# Shaping a minibinder against a DUF3783 domain-containing protein

The target is a DUF3783 domain-containing protein from Eubacteriales, possibly just one domain of it. The site lies in the C-terminal half of the sequence, where helices and loops surround a short strand and present a mix of hydrophobic and charged side chains.

Target sequence: MKARIKKTKEMVLCYHKGNEQLLCLLEKLHVPCQIISDSDLEKTISICLQEREGEQTKSQVEIPEPFLLFSGISQKRFDEILNLLRPDFPKLMKAVVTQHNQNWTVVQLYRELCREQKNFGVHQR

Starting binder, 66 residues: QEELFYKFIKLLEDGQYYSVFRPMVQDSKLPPEEKERFMNLFNEAMRKGDIEKAKKVLKEFFKKIQ

Structure prediction before any mutation:
């Protein structure tokens, strides 16, 4: 019998850049977590969420920092994650997957995050 | 929609605003001048670090598209 894996409604996509503390925190919450690697950067977010095996795809852009993408996370779970992250990862880049950005590539989403951060100078502190 | 608004508010409170507003405004059915108004108001609030004003802009936007 095949499990209903494609109906998973909660997922955190994690680009950890080798930050083991971040991974450990996410595991403590028992959050469904999928790792995004450098080979996934040119994939769309929706493809990453379908969990296809990480075929290496060369990217022209490196992302220099870790970030999290939240898909389908309940309000309660979202609050728990933010509260856990705040003490140790106050500047961690975070975004919510929406119908408006799910067809963007991971690189495209990160570029938009950077553009928003640049426009909001106080955020960099 | 309401859960999405909640998450955007929480991200703004956490000093995060990533991918919250611009794509939603661009994809909306609002007239072009309203899209420009929302973007200007939101960007100005964020530029000043005025999170409360940014929340108000976001709330008004969600109200208008729904």
């Amino acid at each position: 019998m095949k499990a209903r894996i494609k109906k998973t409604k909660e997922m955190v996509l994690c680009y950890h850049k080798g930050n083991e503390q971040l991974l450990c925190l996410l595991e403590k919450l028992h959050v469904p977590c999928q790792i995004i690697s450098d080979s996934d950067l040119e994939k769309t977010i929706s493809i990453c969420l379908q969990e296809r095996e990480g075929e290496q795809t060369k990217s022209q852009v490196e992302i220099p920092e870790p970030f999290l993408l939240f898909s389908g996370i309940s309000q309660k779970r979202f609050d728990e994650i933010l509260n856990l992250l705040r003490p140790d990862f106050p500047k961690l880049m975070k975004a919510v997957v929406t119908q408006h950005n799910q067809n963007w590539t991971v690189v495209q989403l990160y570029r938009e995050l950077c553009r928003e951060q640049k426009n909001f100078g106080v955020h960099q502190r | 929609q309401e859960e999405l608004f909640y998450k955007f508010i929480k991200l703004l409170e956490d000093g995060q605003y990533y991918s919250v507003f611009r794509p939603m405004v661009q994809d909306s059915k609002l007239p072009p001048e309203e899209k420009e108004r929302f973007m200007n108001l939101f960007n100005e609030a964020m530029r000043k670090g005025d999170i409360e004003k940014a929340k108000k802009v976001l709330k008004e936007f969600f109200k208008k598209i729904q």

Every structure and outcome here is computed, so each verdict comes from prediction rather than experiment.

The binder's first helix lies along target Q75, F78, D79 and V96. The following loop crosses target K94, L113 and E116, the second helix reaches H100 and W104, and the third meets F120. Each mutant is built on and compared with the current lead, initially the starting design. Replacements are always in the binder.

## E3→A and Y18→W

Binder E3 rests on target Q75, and Y18 lies against target M93, K94 and L113. Predicted affinity is essentially unchanged, and the lead stays. A3 only grazes Q75, while W18 brushes target K94, A95, L113 and E116. Since both loosen at little net cost, neither original side chain seems indispensable.

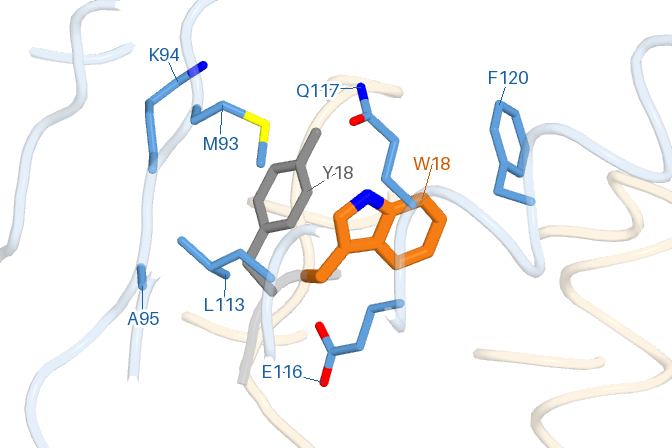
Y18→W near target M93, K94, L113 and E116, with the old side chain gray, the new one orange and target residues blue. Throughout, dashed lines are the polar contacts of just the one model drawn; the description keeps to bonds found in a majority of the models.

## G15→P, Q16→K, Y18→W and R22→A

Binder G15 has no steady contact, Q16 leans on target K94, and Y18 covers the M93–K94 patch and L113. Binder R22 pairs with target E112, close to the like charge of R115. The modelled interface deteriorates sharply, and the mutant is dropped. No reliable pose emerges. Tryptophan was tolerated before, so suspicion falls on the stiffened loop, the lysine near K94 or the missing salt bridge.

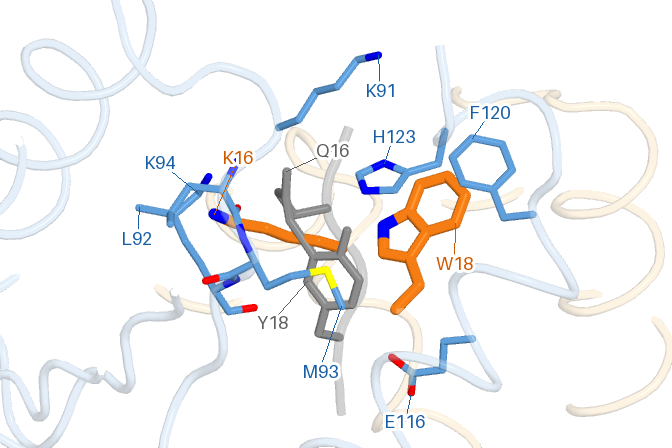
Y18→W and Q16→K near target M93, K94 and E116, with the mutant laid onto the earlier pose.

## K10→Y and Y17→F

Binder K10 lies on target F78, and Y17 on target Q117 and F120. This mutant is a poorer predicted binder and is set aside. Its placement is uncertain, so contacts cannot tell us whether the added ring or the lost hydroxyl matters.

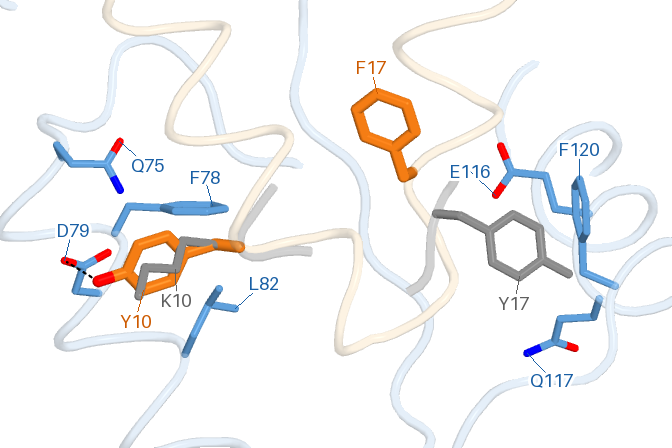
K10→Y and Y17→F among target F78, D79, Q117 and F120.

## K10→H, Y17→F, Y18→M and V20→L

In the lead, K10 touches target F78, Y17 meets Q117 and F120, Y18 covers M93, K94 and L113, and V20 skims E116. Predicted affinity decreases, leaving the lead in place. H10 hydrogen-bonds to target D79, F17 meets E116, F120 and V122, and L20 reaches V96 and N101, but M18 hardly engages. Binder Y6 loses its hold on D79 and E3 leaves Q75, suggesting that the new contacts displace useful ones.

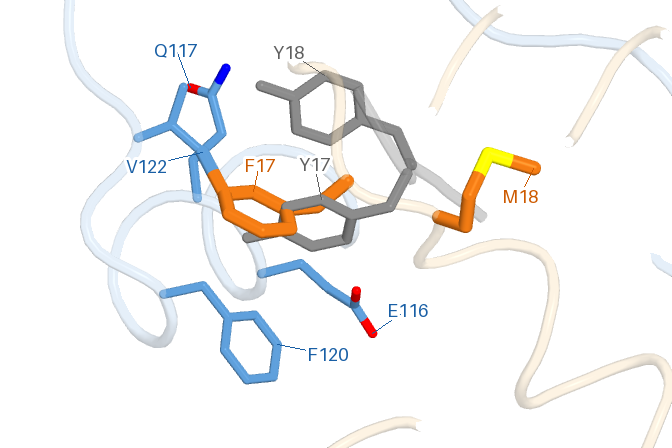
Y18→M and Y17→F near target E116, Q117, F120 and V122, with the old binder laid onto the new pose.

## E2→D and K7→P

Binder E2 just reaches target Q75. K7 lies across target F78 and V96 and hydrogen-bonds to the backbone of I73. The modelled interface deteriorates, and neither replacement is kept. D2 makes no steady contact, while P7 retains the packing but loses the hydrogen bond. Proline may also distort the helix, consistent with binder E3 slipping off Q75.

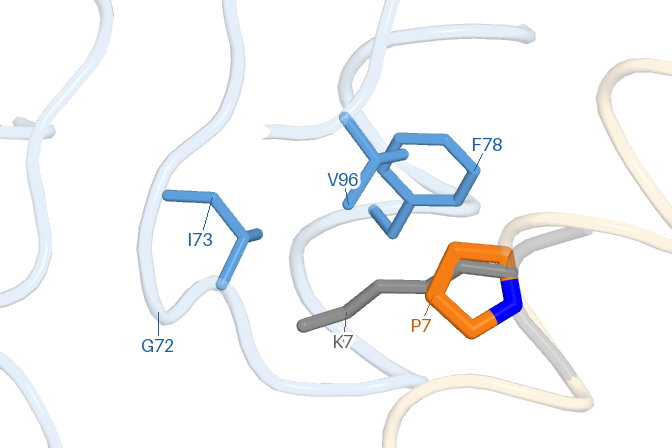
K7→P beside target I73, F78 and V96.

## L11→Y and Y18→M

Binder L11 sits against target F78, and Y18 against M93, K94 and L113. Predicted affinity decreases steeply, so the lead stands. The binder cannot be placed with confidence. Tyrosine may fit poorly where leucine met F78, though M18 could share the blame.

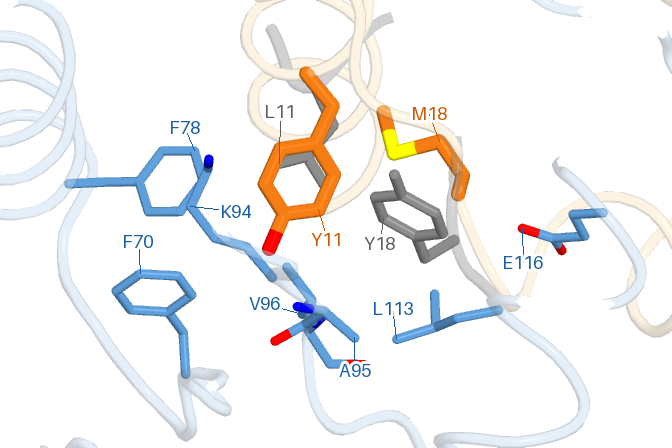
Y18→M and L11→Y near target F78, K94, V96 and L113.

## L11→N and Q16→K

These replacements alter the contacts of binder L11 with target F78 and of Q16 with target K94. The result is a much poorer predicted binder, which is discarded. Again there is no dependable pose. Asparagine offers little to an aromatic surface and lysine may repel K94, so either could be responsible.

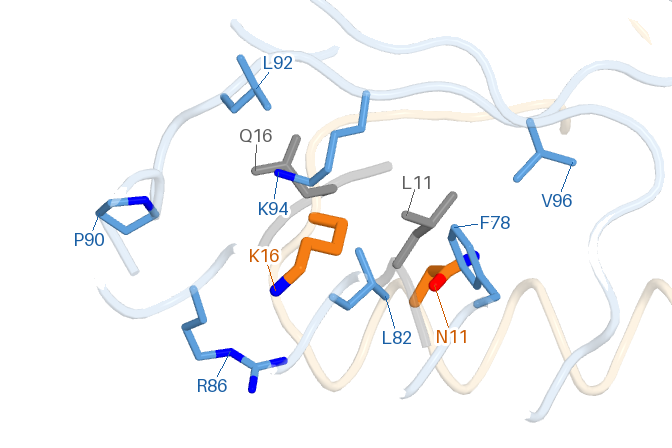
Q16→K and L11→N near target F78, R86 and K94.

## Q16→P and Y17→M

Binder Q16 rests on target K94, and Y17 on Q117 and F120. The modelled interface improves, and this mutant becomes the current lead. The new residues touch only lightly, P16 at target P90, K91 and Q117, and M17 at L113. The gains lie elsewhere: binder V20 reaches target L109, P23 meets H100, and M46 forms a main-chain hydrogen bond with G121. The pair probably reshapes the loop so that other parts seat better.

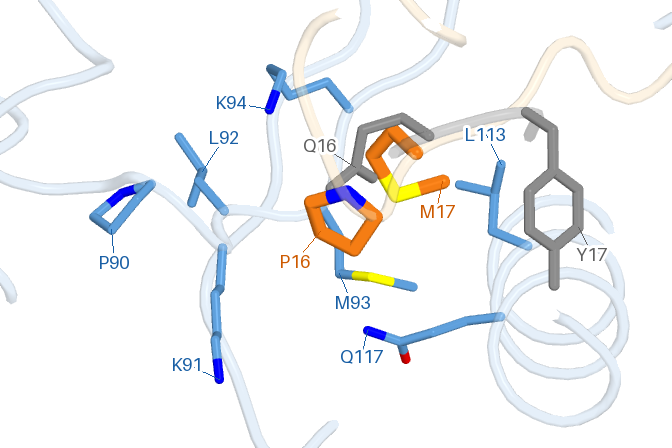
Y17→M and Q16→P near target P90, K91, L113 and Q117, with the old binder laid onto the new pose.

## F8→L, R22→Y, M24→Q and R47→L

Binder F8 grazes target V96 and T98, R22 pairs with E112, and M24 lies on H100. Binder R47 rests on target V122 and H123, with main-chain bonds to both and to G121. Predicted affinity decreases greatly, and the lead is retained. L8 and Y22 have no steady partners, while Q24 adds a hydrogen bond to H100. L47 shifts toward target N119, keeping only the G121 bond. The lost salt bridge and shortened backbone pairing are both plausible causes.

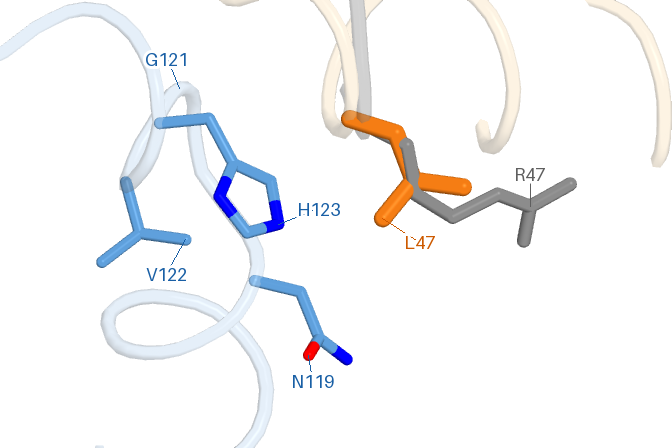
R47→L beside target N119, G121, V122 and H123.

## Y6→K, M17→I, V20→G and I51→S

Binder Y6 lies on target Q75 and hydrogen-bonds to D79, M17 skims L113, and I51 meets F120. Binder V20 contacts target W104, L109 and L113, with its backbone bonded to E116. The modelled interface deteriorates badly, and nothing is carried forward. K6 keeps only Q75, I17 meets target K94, G20 retains just the backbone bond, and S51 lets go of F120. Binder M46 and R47 also lose main-chain bonds to target G121 and V122, perhaps because I51 helped hold that region in place.

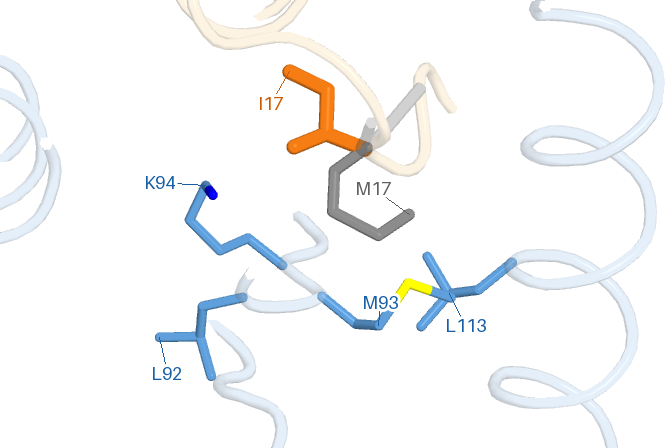
M17→I near target L92, M93, K94 and L113.

## Y6→N and L11→V

Binder Y6 engages target Q75 and D79, while L11 now spans F78, K94 and A95. This is a far poorer predicted binder than the lead, which stays. N6 scarcely reaches Q75 and misses D79, and V11 keeps only F78. Binder K10 moves onto D79, but that apparently cannot make up for the lost reach.

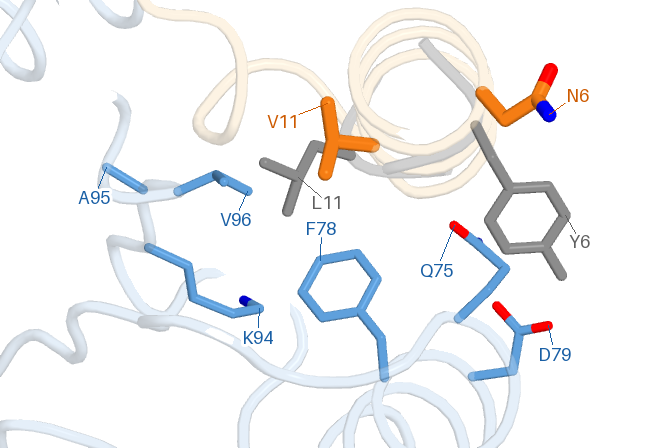
L11→V and Y6→N near target Q75, F78, D79 and K94.

## Y18→S, V20→G, D27→G and F42→Y

Binder Y18 now lies on target Q117, and V20 on W104, L109 and L113, its backbone bonded to E116. D27 hydrogen-bonds to target H100, and F42 has no steady partner. Predicted affinity increases, and the new lead takes all four replacements. S18 nestles against L113 and E116, G20 keeps its backbone bond, G27 barely meets H100, and the Y42 hydroxyl bonds to E116. Binder G15 gains a backbone bond to target K94, and P16 settles on L92 and M93.

A slimmer loop may approach more closely while tyrosine helps satisfy the E116 carboxylate. No single replacement can be credited, and V20→G also appeared in a mutant that fared badly.

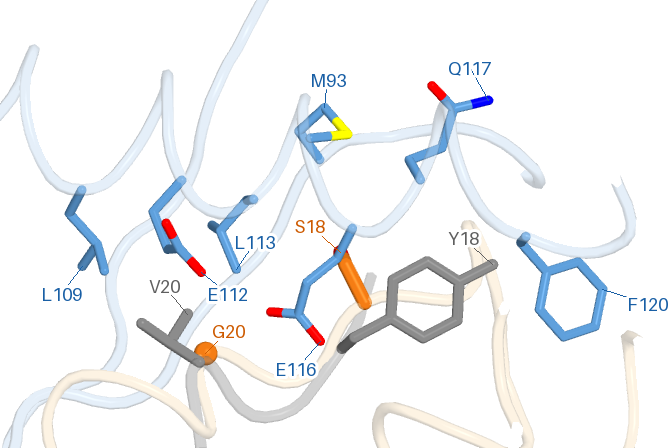
Y18→S and V20→G near target L109, L113, E116 and Q117.

## K7→Y and P16→N

Binder K7 contacts target F78, V96 and the I73 backbone, while P16 lies along K91, L92, M93 and Q117. The modelled interface deteriorates, so the lead is unchanged. Y7 preserves lysine's contacts and adds target Q75, and N16 bonds to the backbone of L92 and K94. However, binder L11 loses target A95 and V96, and E3 loses Q75. The ring may displace the helix, or the loop may miss proline's rigidity.

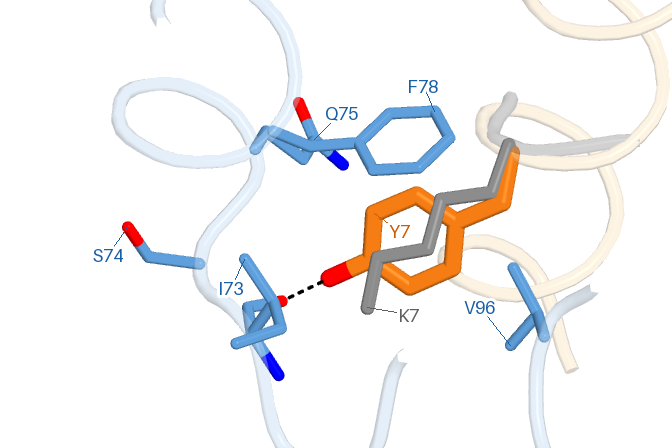
K7→Y among target I73, Q75, F78 and V96.

## M46→L and I51→V

Binder M46 and I51 both rest on target F120, and the M46 backbone bonds to G121. This mutant is a better predicted binder and takes over as the current lead. L46 keeps that bond but now lies against target E116, while V51 stays on F120. Binder L11 loses target A95. The contacts do not clearly explain the gain, though the more compact pair may fit more comfortably.

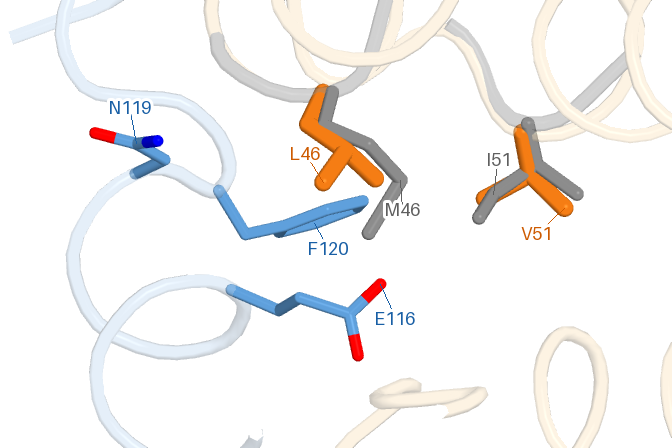
M46→L and I51→V near target E116, N119 and F120.

## L11→Q and L46→F

Binder L11 touches target F78, K94 and V96, and L46 meets E116 and the G121 backbone. Predicted affinity decreases, and both leucines stay. Q11 keeps only V96, while F46 adds F120 and binder K10 gains a salt bridge to target D79. Meanwhile, binder Y42 loses its packing against E116 and R47 leaves N119. Crowding by the ring and poorer cover of F78 could both contribute.

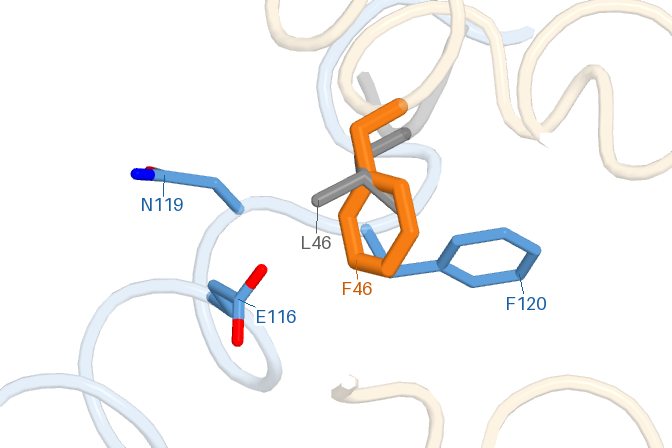
L46→F beside target E116, N119 and F120.

## G20→Y, P23→V, R47→F and G49→M

Binder G20 bonds to target E116 through its backbone, and P23 sits against H100, N101 and W104. R47 pairs with the target's G121–H123 backbone, while G49 skims F120 and G121. The modelled interface deteriorates severely, and the mutant is dropped. With no trustworthy pose, we can only suspect that large side chains in place of the glycines obstruct a close approach.

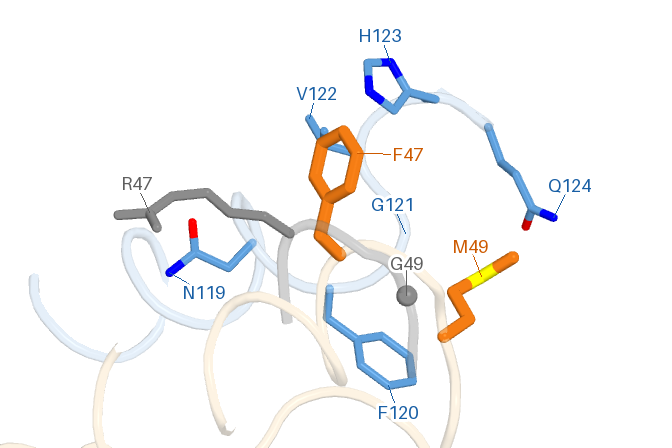
R47→F and G49→M along target N119 to Q124.

## G27→H and R47→Y

The backbone of binder G27 now bonds to target H100. Binder R47 lies on target N119, V122 and H123 alongside its main-chain pairing. Predicted affinity decreases markedly, and the lead holds. H27 rests on H100 without that bond, and Y47 keeps the pairing but loses side-chain contact with V122. Binder G20 also loses its bond to target E116, P16 leaves Q117 and P23 leaves N101, suggesting that the middle of the interface is eased apart.

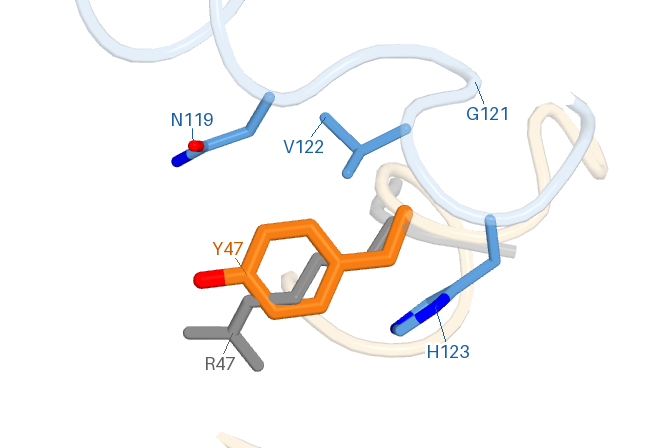
R47→Y beside target N119, G121, V122 and H123.

## The resulting design

The best design overall carries Q16→P, Y17→M, Y18→S, V20→G, D27→G, F42→Y, M46→L and I51→V. It is a far better predicted binder than the start, with a confidently modelled interface.

Final binder: QEELFYKFIKLLEDGPMSSGFRPMVQGSKLPPEEKERFMNLYNEALRKGDVEKAKKVLKEFFKKIQ

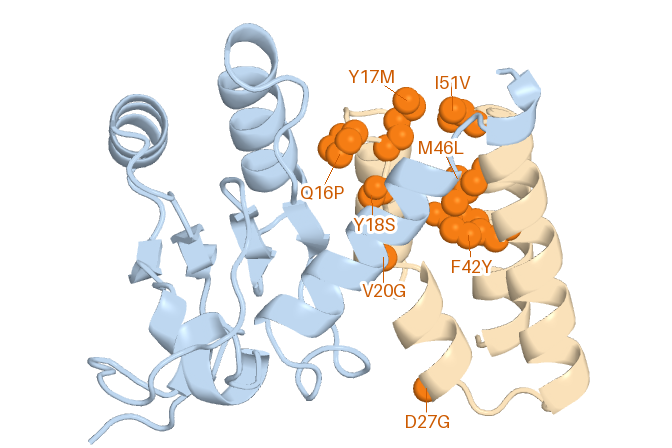
The whole final complex, with the target pale blue, the binder pale orange and side chains that differ from the start as orange spheres.

## What this target wants from a binder

Because replacements came in groups, these preferences are inferences. On the first helix, the predictions favor binder Y6 reaching target D79, the long chains of K7 and K10 across F78, and a hydrophobic L11 against F78 and V96. Every mutant that alters one of these positions fares worse. Binder D14 supplies a carboxylate for target R86 and K94.

In the loop, the predictions favor a compact shape with an accessible backbone. Binder G15 bonds to target K94, P16 lies on M93, and M17 meets F120. The small S18, S19 and G20 gather around target L113 and E116, and binder Y42 adds a hydroxyl for E116. On the second helix, R22 supplies a positive partner for target E112, while P23, M24 and G27 fit around H100.

Toward the target's C terminus, the predictions favor modest aliphatic side chains at binder 46 and 51, and R47 lying along the G121–H123 backbone. They argue against proline at binder 7, lysine at 16, a polar residue at 51, the loss of either R22 or R47, and extra bulk at 20, 27 or 46 where it unsettles neighbouring contacts.